# Reshaping a nanobody's interface with ferrous iron transport protein A

The surface covered by the starting nanobody spanned the target's N-terminal tail, parts of two helices, and neighbouring strands and loops reaching to the C terminus. That target was ferrous iron transport protein A from an Anaerolineales bacterium.

Target sequence: MWKNYGSGGGNGRLPPINRMKISLNNLQPGDVAQITAIDTQNSARLDKLASLGLVPGSLIRLQQRRPAYVVRVGETQLSLDDAVAREILVQPIAEQ

Starting nanobody: QVKLQQSGGGLVQPGGSLRLSCAASESIDTVIAMGWYRQAPGNQRELVATITSQGDTYYADSVKGRFTISRDNAKNTVYLQMNNLEPGDTAVYYCNLIRYVRREGLVEYWGQGTQVTVSS

Computed backbone of the complex, before any changes:
Amino acid sequence: MWKNYGSGGGNGRLPPINRMKISLNNLQPGDVAQITAIDTQNSARLDKLASLGLVPGSLIRLQQRRPAYVVRVGETQLSLDDAVAREILVQPIAEQ
Amino acid sequence: QVKLQQSGGGLVQPGGSLRLSCAASESIDTVIAMGWYRQAPGNQRELVATITSQGDTYYADSVKGRFTISRDNAKNTVYLQMNNLEPGDTAVYYCNLIRYVRREGLVEYWGQGTQVTVSS
């Protein structure tokens, strides 16, 4: 769903948003999202994240961004650095 | 509400250069993408360039090799460096940014526009 704000809004050419990647880095505290992929070539990091429940399909809640990314997955709370947060691709879940 | 303040436009001769700036009123750290669009009279607004939070850039074919988009997160600003300008680049240029807002979904914010005129 697209919302437009500002003086320049209107019927511009649509950007290719269906190919836009959203990562944990793009969320604000309080946001909930579903993990869609872990975009890293580091197999040890993949194994570690998986052991903590960070896998495609899992729900993740961002609790804080500074000084580190604090997230909740199930009953587990984790602290992640910025590089890891950028590798966790997500689909945000709208709140009702 | 994010406000975008644009600067840097004007009148320039063919072959000349301009640098457009677009400063955000809030941090751009969470911003998914920022971009530049342009609209000439009688035309629809068209995409010129985008830069994503992952660092990917995309350019319209008509500007590839002449225009460069960049961002400075410390200054909450996105730039468009325009070189070798042609009369066909004459338009009002708009910056935008896209972020996720929990109760709104994906939200675009637009700057006020700046005129770029390329004529001899």

All structures and effects on binding were computed predictions, not measurements. Numbering runs sequentially along each chain rather than by an antibody scheme. Each design was made from, and compared with, the best so far, called the baseline. Swapped positions always belong to the binder.

## Design 1

Swapping Y to L at position 100, V to Y at 107 and E to D at 108 was predicted to impair binding severely. Y100 had rested on target D31 and P92 and hydrogen-bonded to the I93 backbone; leucine, which has no hydroxyl, only grazed them. In a different pose, Y107 lay against target G8 and G9, and D108 lacked the old backbone bonds to target K3 and Y5. The baseline stayed.

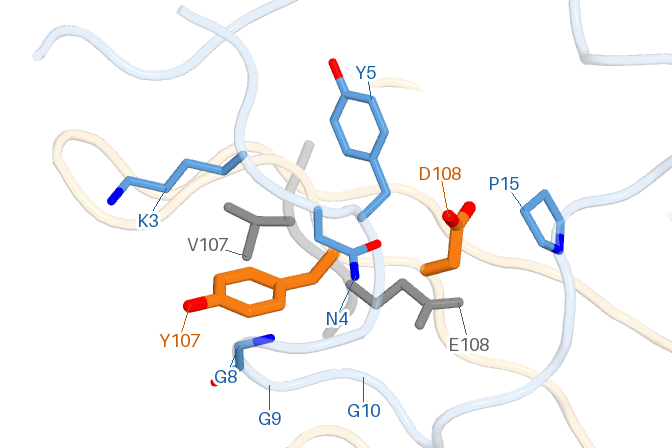
E to D at 108 and V to Y at 107 (old side chains gray, new orange), with target K3, Y5, G8 and G9 (blue). In every panel, a dashed line is a polar contact in that particular model; some don't hold up in repeat predictions, and the text doesn't count them.

## Design 2

With E to F at position 104, L to Y at 106 and V to I at 107, interaction was predicted to be disfavoured. Position 104 lost its salt bridge to target K3, and neither F104 nor I107 found a steady partner. As the pose shifted, position 106 left the target's tail for I17 and I22, apparently without making up the loss.

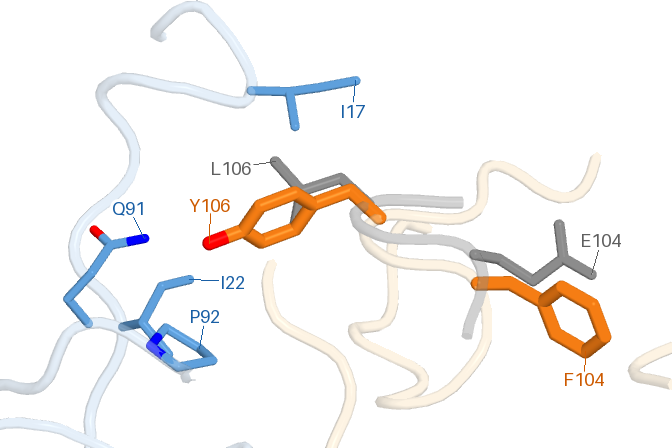
L to Y at 106 and E to F at 104, with target I17 and I22 and the old binder laid onto the new pose.

## Design 3

For R to D at position 102, V to L at 107 and E to T at 108, the computed change in binding was a large decrease. R102 had formed salt bridges with target D31 and E95, so aspartate would bring negative charge to an acidic patch. Repulsion is plausible, although no reliable pose emerged to show it.

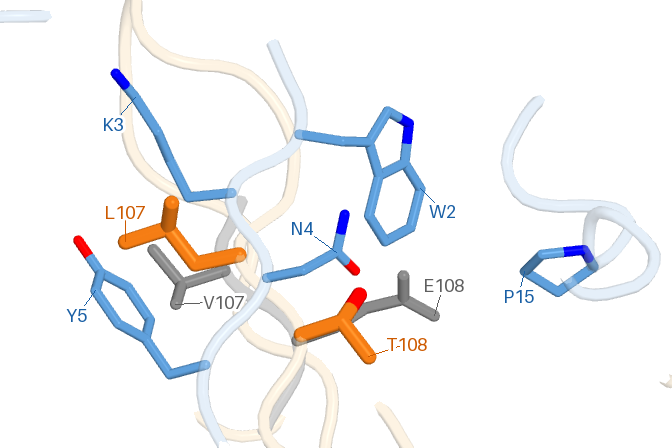
E to T at 108 and V to L at 107, laid onto the earlier pose beside target K3 and Y5.

## Design 4

Were the binder to take on T to V at position 30, S to P at 53 and R to W at 103, the expected result would be a large loss of binding. T30 and S53 had both hydrogen-bonded to target N26. Proline lacks serine's hydroxyl and backbone NH, which may have disrupted this polar site, but the binder could not be placed with confidence.

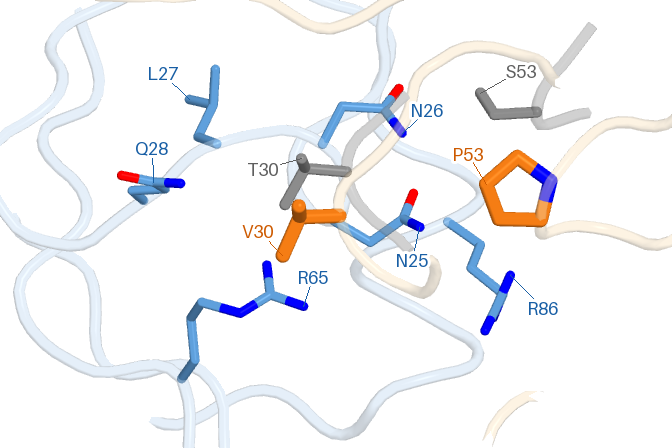
T to V at 30 and S to P at 53, with target N26, R65 and R86.

## Design 5

Carrying T to S at position 30, R to Y at 103 and L to M at 106, this design roughly matched the baseline in predicted binding. S30 kept the backbone bond to target N26 and added a hydrogen bond to Q28. Y103 lay against target A94 and E95, while flexible M106 held the target's tail and reached I22. Losing the salt bridge between binder D29 and target R66 may have offset these gains. The swaps were not kept.

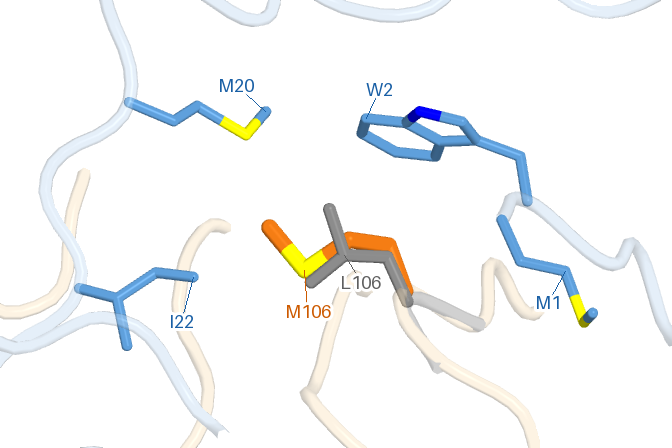
L to M at 106, with target M1, W2, M20 and I22.

## Design 6

Swapping D to S at position 29, V to L at 107 and Y to L at 109 greatly weakened modelled binding. Serine removed the charge that had paired with target R66, and the other swaps reshaped two side chains resting on target Y5. Without a dependable pose, the cause remained unclear.

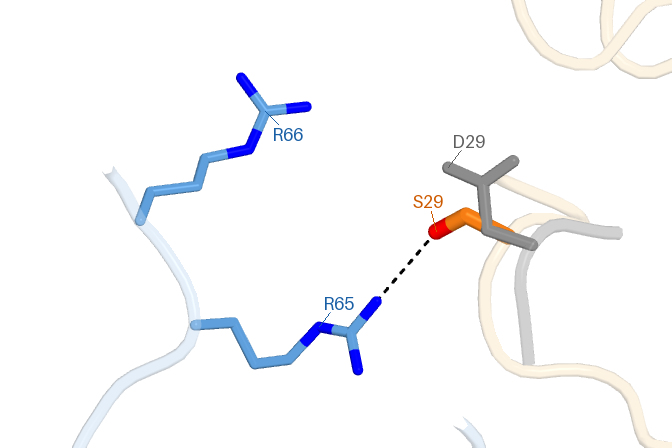
D to S at 29, with target R65 and R66.

## Design 7

Under the swaps D to G at position 29, S to L at 53 and Q to W at 54, the modelled interaction was strongly disfavoured. S53 and Q54 had supplied hydrogen bonds to target S23, N26 and R86. Bulkier, greasier replacements may have suited that polar surface poorly, and glycine could not form the salt bridge to target R66. No convincing complex emerged.

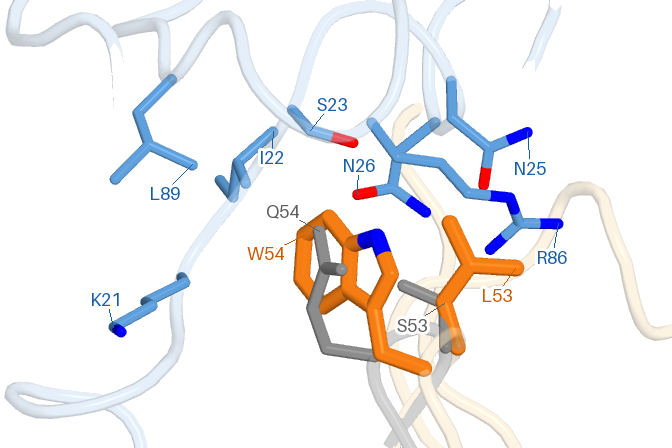
Q to W at 54 and S to L at 53, laid onto the earlier pose beside target S23, N26 and R86.

## Design 8

For R to K at position 99, Y to L at 100 and E to A at 108, predicted binding fell sharply. K99, like the arginine, only brushed target Q28. A108 retained the bonds to target K3 and Y5, showing how backbone contacts can survive a side-chain swap. L100, however, kept only target P92, losing D31 and the hydrogen bond to I93. As in design 1, suspicion fell on removing tyrosine, though that swap was never isolated.

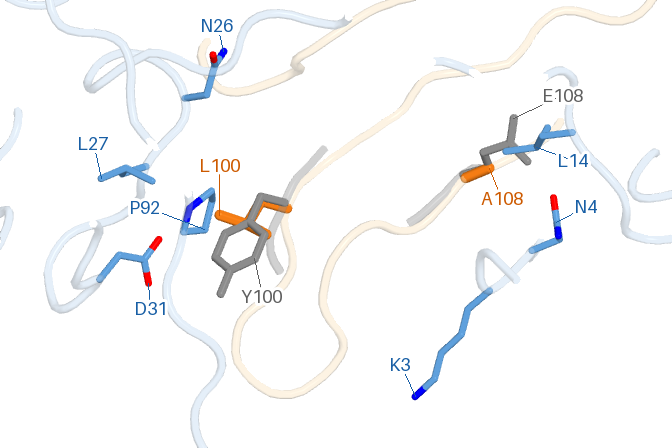
E to A at 108 and Y to L at 100, with target K3, L14, D31 and P92.

## Design 9

Were the binder given I to N at position 32, Y to I at 100 and L to D at 106, much weaker binding would be expected. I32 had nestled against target M20 and I22, and L106 against target W2. Polar replacements are costly to bury on such nonpolar surfaces, and the ring at 100 was gone too. Any of these might explain why no trustworthy pose was found.

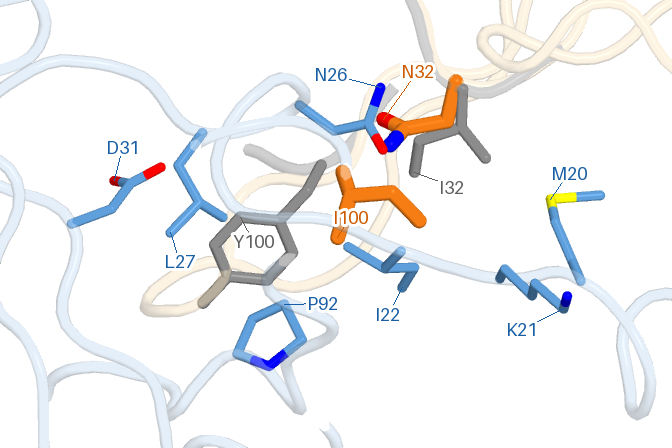
Y to I at 100 and I to N at 32, laid onto the earlier pose beside target M20, I22 and P92.

## Design 10

The design carrying I to T at position 32, A to G at 33 and I to F at 98 fell far below the baseline in modelled binding. A33 had no steady contact, but both isoleucines had touched target M20. Making one smaller and more polar while enlarging the other may have spoiled their fit; the new pose was too uncertain to tell.

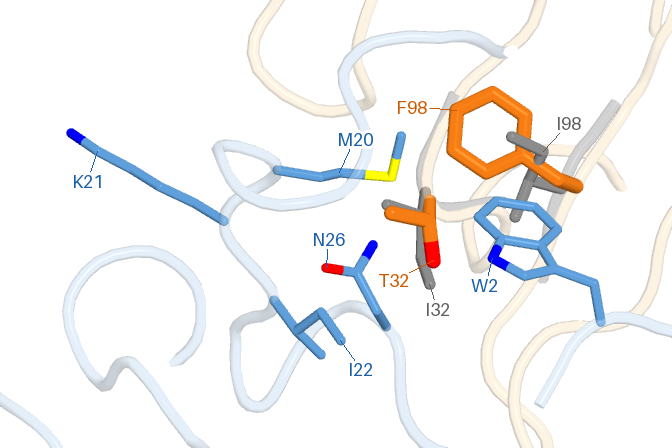
I to T at 32 and I to F at 98, laid onto the earlier pose beside target W2, M20 and I22.

## Design 11

Swapping Y to S at position 58, E to Y at 104 and Y to P at 109 was predicted to improve binding. The new residues' contacts did not explain this: S58 merely brushed target L14, while Y104 and P109 gave up contacts with target K3 and Y5.

Elsewhere, the pose shifted, bringing binder A33 and T50 onto target I17 and binder framework residue L47 onto target L14. Trading some grip on the tail's tip for this hydrophobic loop may have been the benefit. All three swaps entered the baseline.

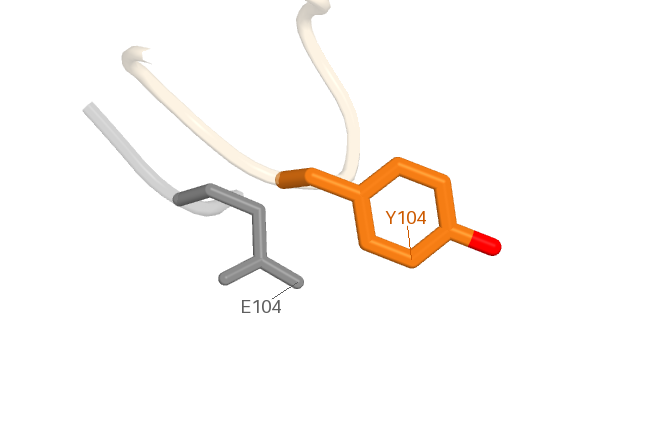
E to Y at 104, with the old binder laid onto the new pose and no target residue close enough to draw.

## Design 12

With V to L at position 31, T to I at 52 and S to Y at 58, interaction was predicted to be strongly disfavoured. L31 kept its backbone bond to target N26, and I52 had no steady partner. The restored Y58 skimmed the target's tail in a shifted pose, and binder A33 and T50 lost target I17. This suggested, without proving, that a small residue at 58 accommodated the loop better.

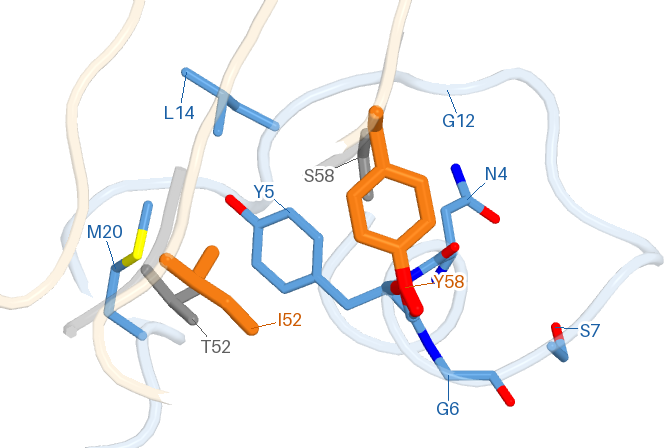
S to Y at 58 and T to I at 52, with target Y5, L14 and M20.

## Design 13

For G to R at position 35, L to V at 97 and Y to R at 100, the computed change in binding was a steep decrease. G35 and L97 had lain just within reach of target I17, where a long, charged arginine at 35 might crowd the loop. Position 100 also lost its ring against target P92. No reliable pose was available to check either explanation.

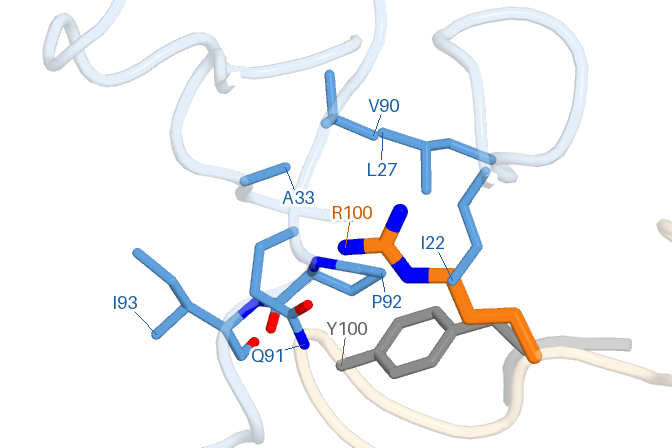
Y to R at 100, laid onto the earlier pose beside target L27, P92 and I93.

## Design 14

Were the binder to adopt T to N at position 30, S to G at 53 and Q to D at 54, the predicted result would be a loss of binding. D54 gained a salt bridge to target R86 but lost glutamine's hydrogen bonds to target S23 and the R86 backbone. G53 lacked serine's bonds to target N25 and N26, and N30 no longer rested on target R65. In the shifted pose, one new charge pair apparently could not compensate.

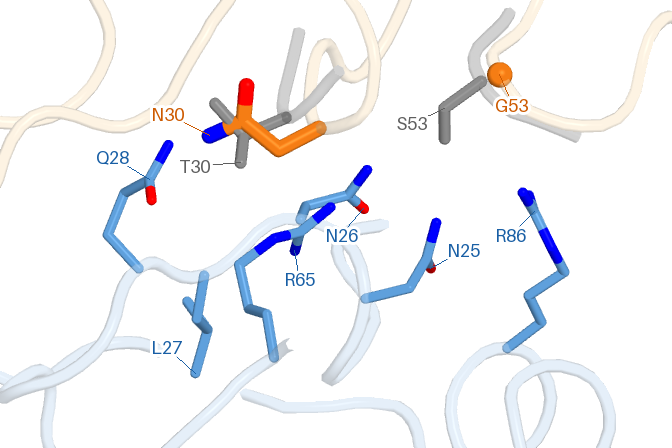
T to N at 30 and S to G at 53, with target N25, N26, R65 and R86.

## Design 15

Carrying T to S at position 30, I to F at 32 and S to K at 58, this design greatly underperformed the baseline in predicted binding. Its placement was uncertain. Since serine at 30 had appeared tolerable in design 5, likelier causes were phenylalanine crowding target I22 and N26, or lysine bringing length and charge near target L14.

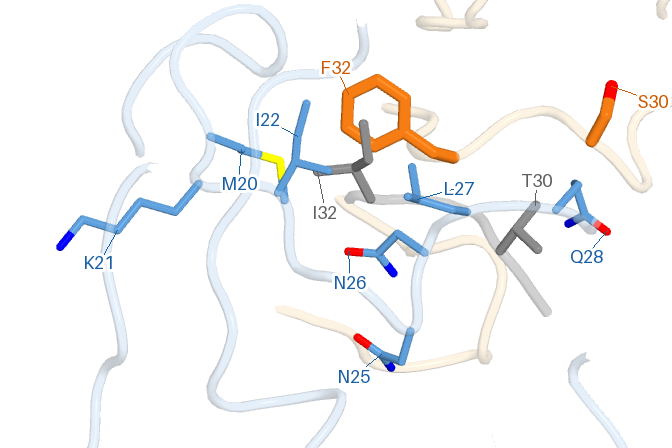
I to F at 32 and T to S at 30, with target I22, N26 and Q28.

## Design 16

Swapping S to G at position 53, I to T at 98 and Y to W at 100 was predicted to strengthen binding. W100 gave up tyrosine's hydrogen bond but spread its larger ring over target P92, I93 and A94, while binder R102 gained a backbone bond to target E95. T98 preserved contact with target I17 and N18, and G53 had no steady partner. Broader aromatic packing was a plausible cause, although no swap was tested alone. All three were kept.

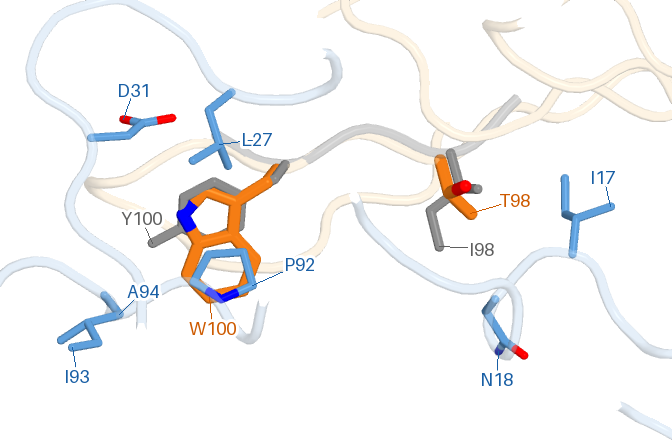
Y to W at 100 and I to T at 98, with target I17, N18, P92, I93 and A94.

## The final design and what this target wants

Design 16 was the best overall, combining its three swaps with those of design 11. It was predicted to bind better than the starting nanobody, with moderate confidence in its interface.

Final sequence: QVKLQQSGGGLVQPGGSLRLSCAASESIDTVIAMGWYRQAPGNQRELVATITGQGDTSYADSVKGRFTISRDNAKNTVYLQMNNLEPGDTAVYYCNLTRWVRRYGLVEPWGQGTQVTVSS

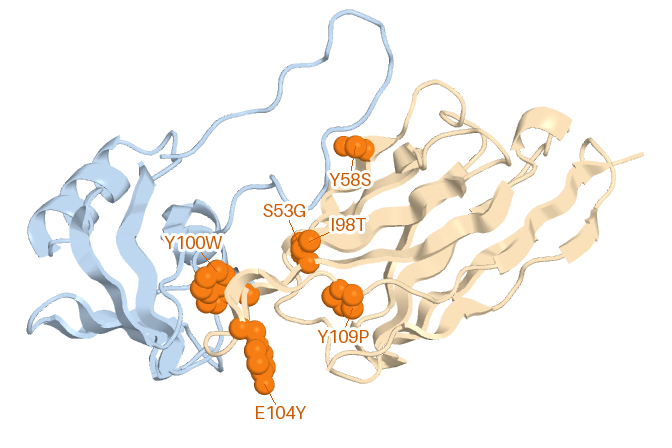
The whole final complex, with the target pale blue, the binder pale orange and side chains that differ from the start as orange spheres.

Because swaps always came in threes, preferences at single positions are inferences. The predictions favoured an aromatic residue at binder position 100, against target P92; every design with leucine, isoleucine or arginine there fared far worse. They also favoured keeping complementary charges, with binder R102 near target D31 and E95, and binder D29 opposite target R66. At binder position 32, medium-sized, hydrophobic isoleucine suited target I22 and N26.

Along the target's L14 to M20 loop, the predictions favoured packing by compact or aliphatic binder residues, including A33, L47, T50 and T98, with a small serine at 58. The original contacts from binder positions 104 and 109 to the target's tail appeared expendable. The changes the predictions argued against were losing the ring at 100, reversing the charge at 102, placing polar or aromatic residues at 32, and crowding 53 and 54 with bulky hydrophobic side chains.